# A nanobody against a dihydrodipicolinate reductase N-terminal domain

The binder covered a largely hydrophobic surface, formed by an exposed strand edge and a neighbouring helix, on a bacterial dihydrodipicolinate reductase N-terminal domain-containing protein. All structures and outcomes here were computed, with effects judged by comparing predicted interfaces, and none was measured.

Target: MKKNIVKIGLIGFGKTGKAVASVLLQNKNFSLKWVMKRSHTLENRNTAEYLGIDSDETGRIYSSETTPIAELLDSQPVDVIIDFSSGTGIYTYG

Starting nanobody: QVQLVETGGGLVQAGGSLRLSCAASGRTISDLAMAWFRQAPGTEREFVALIIYNNLTIYADSVKGRFVISRDNDKNMAYLQMNSLKSEDTAIYYCGAWDISGRKSYIGVNNPDYWGQGTQVTVSS

Computed backbone of the complex, before any changes:
């Protein structure tokens, strides 16, 4: 049983978001629980599989137009949300 | 209250190096995520590098391999080592920070909780 693994939710899956996801998926101190983007492109794809990274992580890519972020936060709670979305307002988390 | 003060900016020739420093006061840096941003005239402020937790470091593609973000918790400082500087790196560089102490945290990369005043870096050809 691993201890002190930081659970991460990632908002934004552009060039920078993909780079961030790659770093997180390759670091055993972090668990990338989900990725959220606005569009439906890549929706439901396994993030590690899409990026070609050999990882046990099961996190998927979600669309904010399909899944309200509040539902995702409730079903897959995280310690930190990192938001790289350009022009997107700050989500209320609480 | 957190105050952030950048130092180390200046004029440097292309291919040269500079190290920027960000002094934090009011809080221990171990409670913060720290980042560097930059803004050139006529452009939007852009993310450069982020460091959080166990030295998770994240870089913009434009600086990867050339810039190194680091921190020194004992001195309450964050740093940006800039190598192989290009004219396109000319900008005002800002330090930003988010409170990540103890609870569920949100890091909106374009919206730090705290900003420094910035330091000018000018790369001449």
């Amino acid at each position: 049983m691993k201890k002190n693994i930081v659970k991460i939710g990632l908002i934004g899956f552009g060039k920078t978001g993909k780079a961030v996801a790659s770093v997180l998926l390759q670091n055993k101190n972090f668990s990338l629980k989900w990725v959220m983007k606005r569009s439906h492109t890549l929706e439901n794809r396994n993030t590690a599989e899409y990026l070609g990274i050999d990882s046990d992580e099961t996190g998927r890519i979600y669309s904010s137009e399909t899944t309200p972020i509040a539902e995702l936060l409730d079903s897959q709670p995280v310690d930190v949300i990192i938001d790289f979305s350009s022009g997107t307002g700050i989500y209320t988390y609480g | 209250q957190v105050q952030l003060v950048e130092t180390g900016g200046g004029l440097v020739q292309a291919g040269g190096s500079l190290r920027l420093s960000c002094a934090a006061s009011g809080r221990t840096i171990s409670d913060l995520a720290m980042a560097w941003f930059r803004q050139a005239p006529g452009t939007e402020r852009e993310f450069v590098a982020l460091i959080i937790y166990n030295n998770l470091t994240i870089y913009a593609d434009s600086v990867k391999g050339r810039f190194v973000i680091s921190r020194d918790n004992d001195k309450n400082m964050a740093y940006l080592q800039m190598n192989s500087l290009k004219s396109e790196d000319t900008a005002i560089y800002y330090c930003g920070a988010w409170d990540i102490s103890g609870r569920k945290s949100y890091i909106g990369v374009n919206n730090p909780d705290y900003w420094g005043q910035g330091t000018q870096v000018t790369v001449s050809s």

Numbering is sequential along each chain, without antibody conventions. The binder's CDR3 paired its backbone with the target's D79, I81 and D83, while CDR2 lay against the target's V6, V20, V23, L24, F30, I82 and F84. Each mutant was built from, and compared with, the best design so far, called the template.

1. N54E changed a CDR2 asparagine that had no lasting contact with the target. Carrying it, the binder was predicted to attach with equal firmness. The glutamate found no steady partner either, which probably explained why the added charge mattered little.

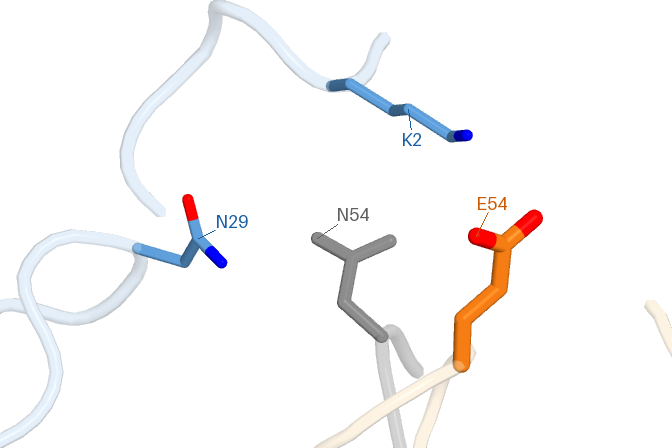
N54E near the target's K2 and N29, with the old side chain gray, the new one orange and target residues blue. Throughout, dashed lines are the polar contacts of just the one model drawn; the description keeps to bonds found in a majority of the models.

2. N110G removed a CDR3 side chain that grazed the target's S86. Compared with the template, it was predicted to preserve affinity. The glycine made no steady contact, and the binder's N55 gained a backbone hydrogen bond with the target's N27. The touch on S86 seemed dispensable, but the template stood.

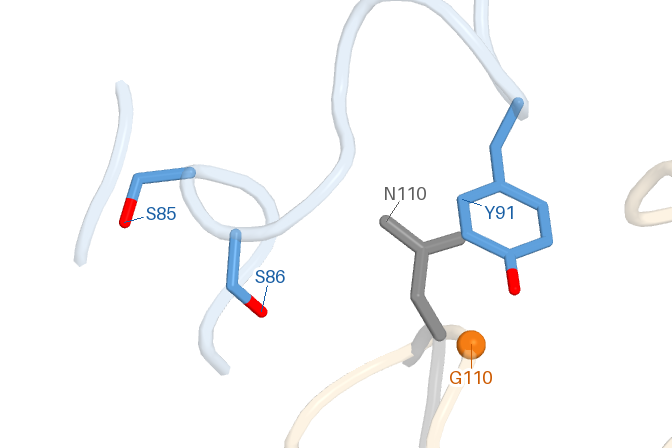
N110G with the target's S85, S86 and Y91.

3. K104R replaced a CDR3 lysine that only brushed the target's V78, D79 and Y93. With this edit, the binder ranked above the template in predicted binding, and the mutant took its place. Arginine settled against the target's L73, V78 and Y93. Since the charge was unchanged, the gain probably came from fuller contact with this mostly nonpolar patch.

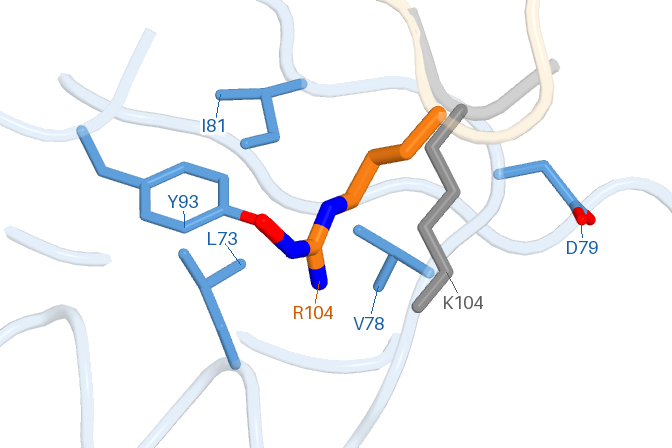
K104R with the target's L73, V78, D79, I81 and Y93.

4. Y53S altered a CDR2 tyrosine that rested on the target's V6, F30 and V80. Predicted affinity diminished. Serine kept only a faint touch on F30, apparently lacking the reach and broad face with which the ring had covered this hydrophobic cluster.

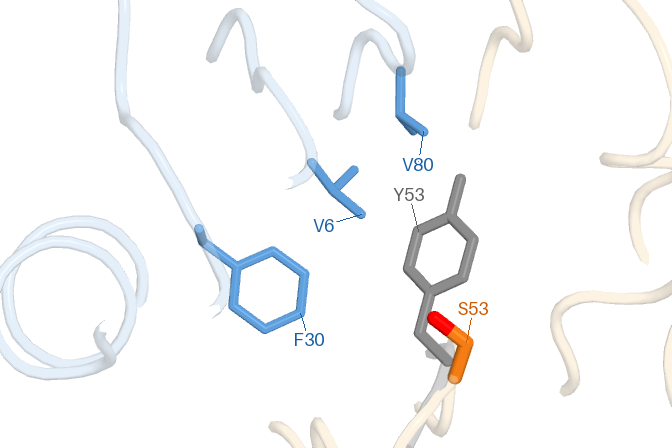
Y53S with the target's V6, F30 and V80.

5. The L56I mutant exchanged a CDR2 leucine lying against the target's V23, L24 and F30 for its isomer. It was modelled as the weaker binder. Isoleucine kept L24 and F30 but lost V23, and a new backbone hydrogen bond between the binder's R104 and the target's D79 did not compensate. Branching nearer the backbone probably fitted the helix face less well.

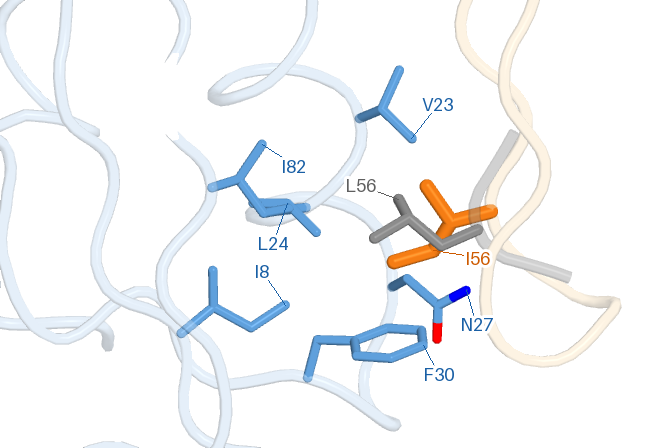
L56I with the target's V23, L24, F30 and neighbouring residues.

6. Y106D replaced a CDR3 tyrosine that lay over the target's I81 and D83 and hydrogen-bonded to D83. Carrying it, the binder was expected to attach less firmly. Aspartate gave up those contacts and met the target's Y93 instead, while the binder's R104 picked up the target's D79 and I81. Loss of the ring and its hydrogen bond was the likely cost, perhaps compounded by a negative charge near D83.

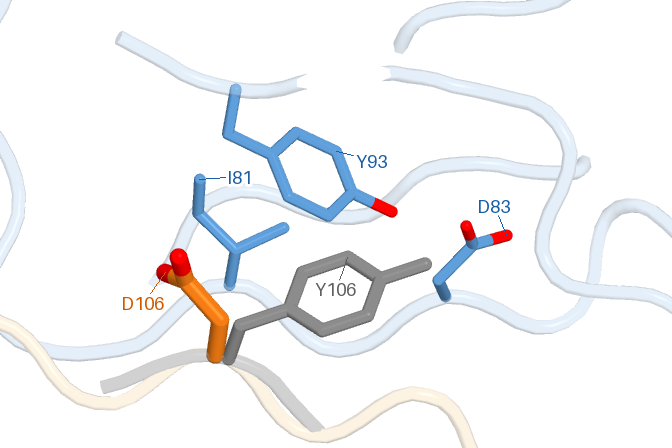
Y106D with the target's I81, D83 and Y93.

7. I52W enlarged a CDR2 residue that sat against the target's I82. It was predicted to reduce affinity greatly. The mutant could not be placed on the target with confidence, so its contacts were unknown. Plausibly, the indole was too bulky for the space that isoleucine had occupied.

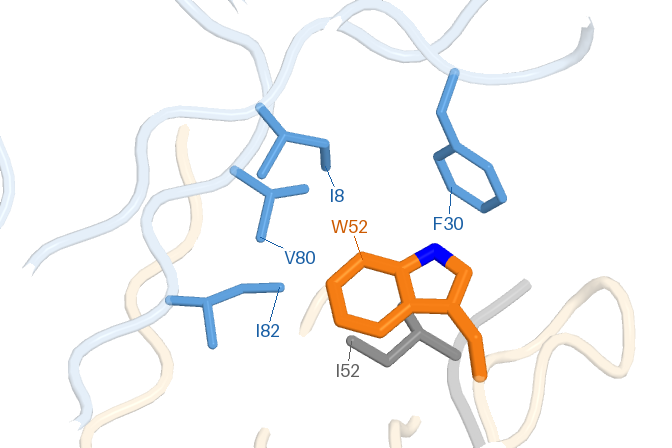
I52W with the target's I8, F30, V80 and I82.

8. Y106I put an aliphatic side chain in place of the tyrosine that contacted the target's I81 and D83. With it, the binder ranked below the template in predicted binding. Isoleucine held I81 and touched the target's Y93 but lost D83 altogether. Hydrophobicity alone seemed insufficient, and charge could not be the whole explanation of the aspartate result.

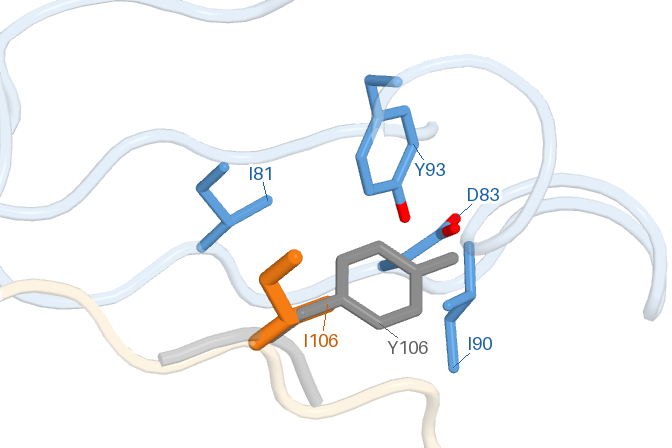
Y106I with the target's I81, D83, I90 and Y93.

9. Y53L substituted leucine for the ring covering the target's V6, F30 and V80. Computed affinity fell below that of the template. Leucine made only glancing contact with V6. Together with the serine mutant, this suggested that the site needed the length and flat surface of an aromatic residue.

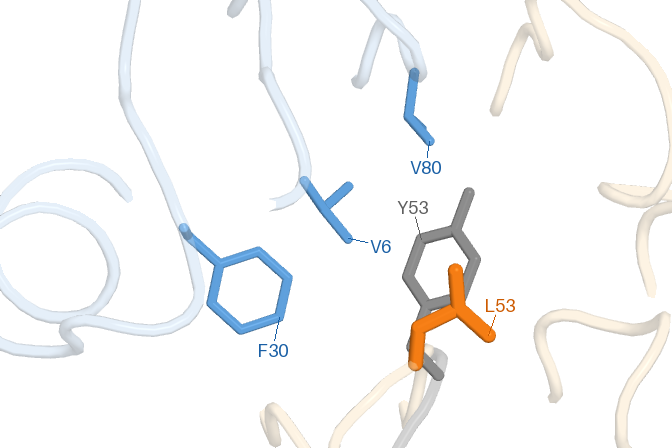
Y53L with the target's V6, F30 and V80.

10. The S105A mutant lacked the hydroxyl of a CDR3 serine whose backbone hydrogen-bonded to that of the target's D79 and I81. It was predicted to be the stronger binder and became the template. Alanine kept the strand pairing and restored a contact with the target's V80, seen at the start but absent from the preceding template. A small nonpolar group probably suited the valine better than a hydroxyl did.

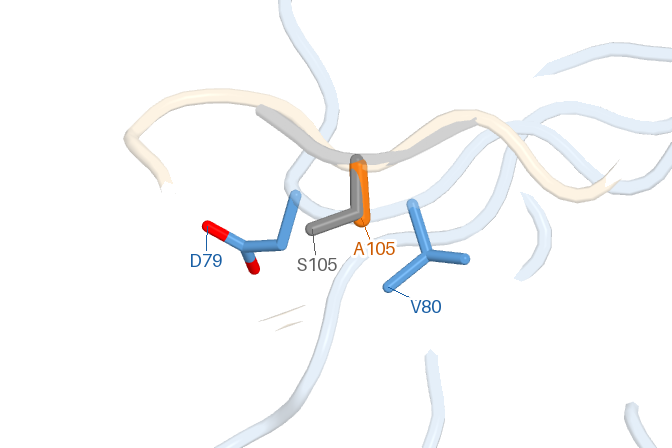
S105A with the target's D79 and V80.

11. A105L enlarged that alanine, which touched the target's V80 and paired with D79 and I81. Carrying it, the binder was predicted to hold less firmly. The pose shifted, and leucine kept only the backbone bonding to I81. The binder's R104 lost the target's L73, although framework F47 gained the target's F84. The position apparently had room for a methyl group but not for leucine.

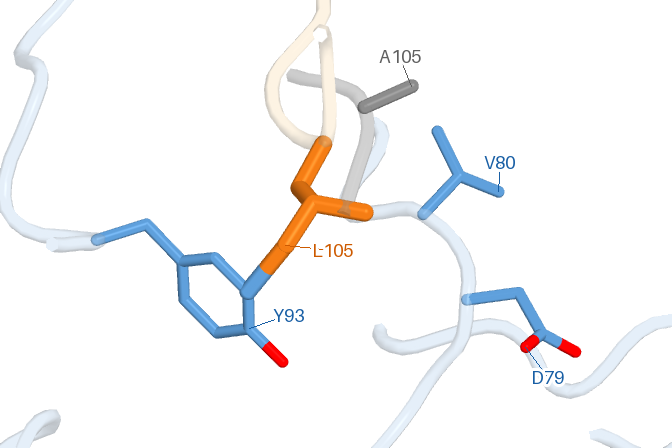
A105L with the target's D79, V80 and Y93.

12. N55D charged a CDR2 residue that leaned on the target's F30. It was predicted to preserve affinity, and the template was unchanged. Aspartate, similar in shape to asparagine, kept F30 and added a hydrogen bond to the target's N29. Such a bond may have gained little over those the same groups could make with water.

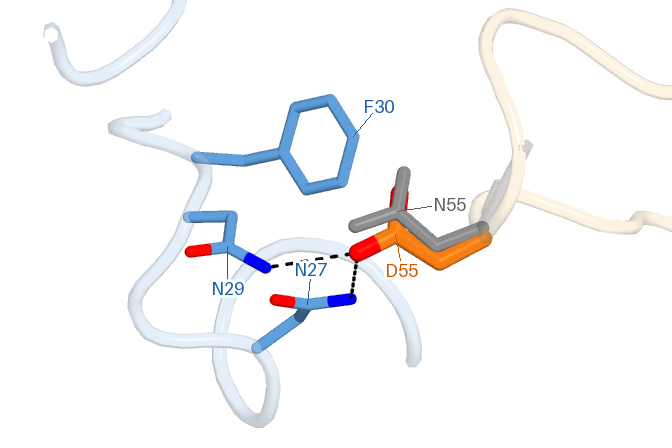
N55D with the target's N27, N29 and F30.

13. L56N made a polar residue of the leucine that met the target's V23, L24 and F30. With it, the binder ranked below the template in modelled binding. Asparagine retained only F30 and the pose moved, so that the binder's I52, N55 and I58 lost the target's I82, F30 and F84, respectively. Leucine thus seemed to help seat all of CDR2, needing both its shape and its nonpolar character to do so.

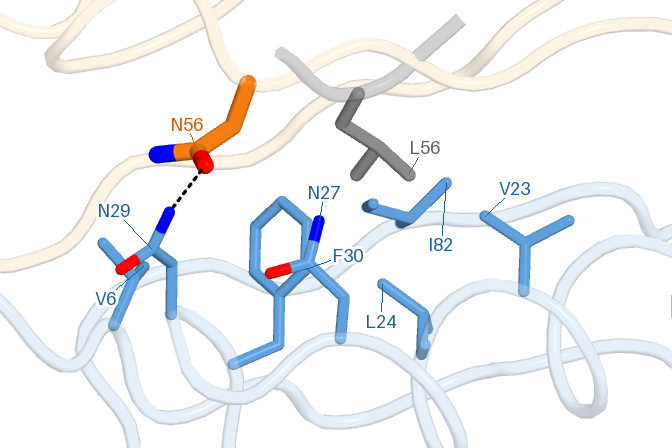
L56N with the target's V23, L24, F30 and surrounding residues.

14. Y106N placed a neutral amide where tyrosine contacted the target's I81, D83 and I90 and hydrogen-bonded to D83. Predicted affinity declined. Asparagine touched only the target's Y93, while the binder's R104 gained contact with the target's D79 and a hydrogen bond to the G94 backbone. Like aspartate and isoleucine, it was presumably too short to cover I81 and reach D83 at once.

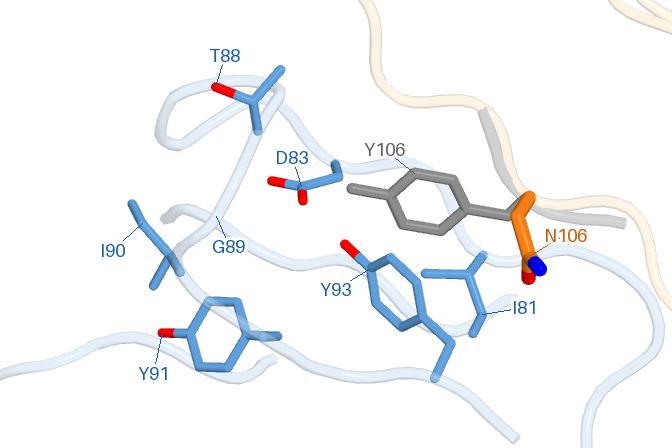
Y106N with the target's I81, D83, I90, Y93 and nearby residues.

15. The R104L mutant removed the charge from a residue that by then rested on the target's L73 and I81. It was computed to be the stronger binder and became the template. Leucine nestled among the target's L73, V78, D79, V80, I81 and Y93. The progression from lysine through arginine to leucine suggested that this site rewarded close nonpolar packing and had no need of a positive charge.

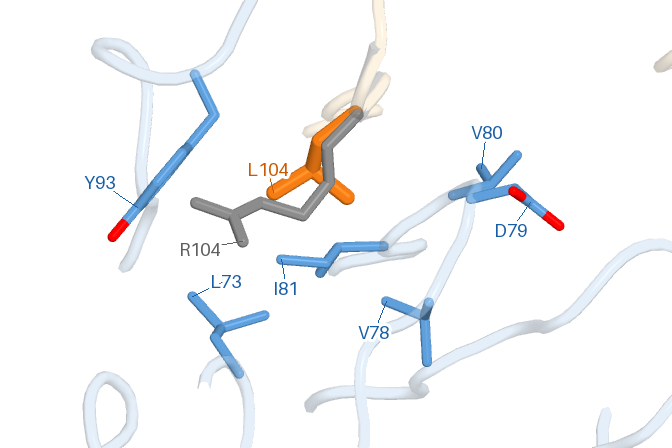
R104L with the target's L73, V78, D79, V80, I81 and Y93.

16. N54E was tried again on the new template, where the asparagine still had no steady target contact. Carrying it, the binder was expected to attach about as firmly, and the edit was not kept. Glutamate again found no partner. Elsewhere, the binder's Y106 gained the target's Y93 and the binder's N55 lost its backbone bond with the target's N27, shifts with no evident net effect.

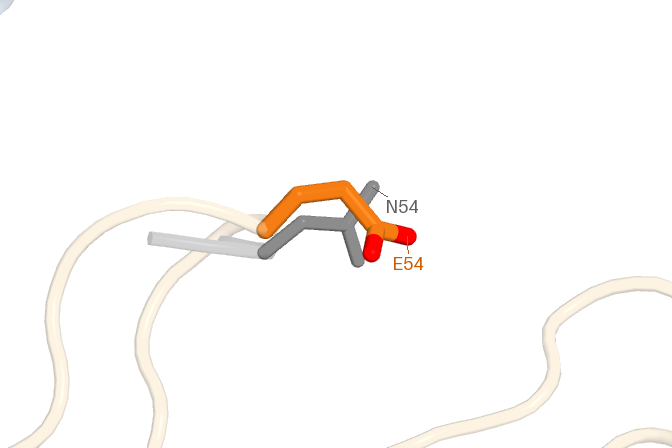
N54E, with no target residue close enough to be drawn.

The best design overall was mutant 15, which carried K104L/S105A relative to the start. It ranked far above the starting nanobody in predicted binding, and its interface was modelled with confidence.

Final nanobody: QVQLVETGGGLVQAGGSLRLSCAASGRTISDLAMAWFRQAPGTEREFVALIIYNNLTIYADSVKGRFVISRDNDKNMAYLQMNSLKSEDTAIYYCGAWDISGRLAYIGVNNPDYWGQGTQVTVSS

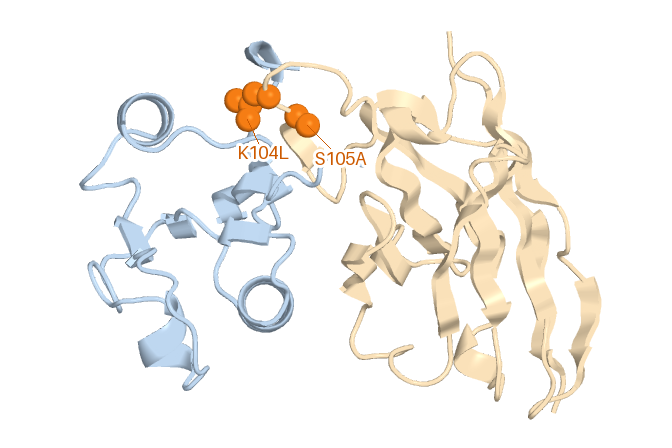
The whole final complex, with the target pale blue, the binder pale orange and the side chains that differ from the start as orange spheres.

For this target, the predictions favored a CDR3 whose backbone, at A105, I107 and V109, paired with the target's edge from D79 to D83. Along it they preferred leucine at binder position 104 for the patch around the target's L73, V78 and Y93, and a small nonpolar residue at 105 against the target's V80. Tyrosine suited binder position 106, where it finally covered the target's I81 and I90 and hydrogen-bonded to D83 and the G89 backbone.

In CDR2, the models favored isoleucine at 52 against the target's I82, an aromatic ring at 53 over V6, F30 and V80, and leucine at 56 against L24 and F30. The binder's I58, on the target's V20 and F84, and the salt bridge from its D61 to the target's K15 remained in the final design but were never varied. Binder positions 54, 55 and 110 tolerated the edits tried. The predictions argued against added bulk at 52 or 105, smaller side chains at 53 or 106, and a polar or β-branched residue at 56.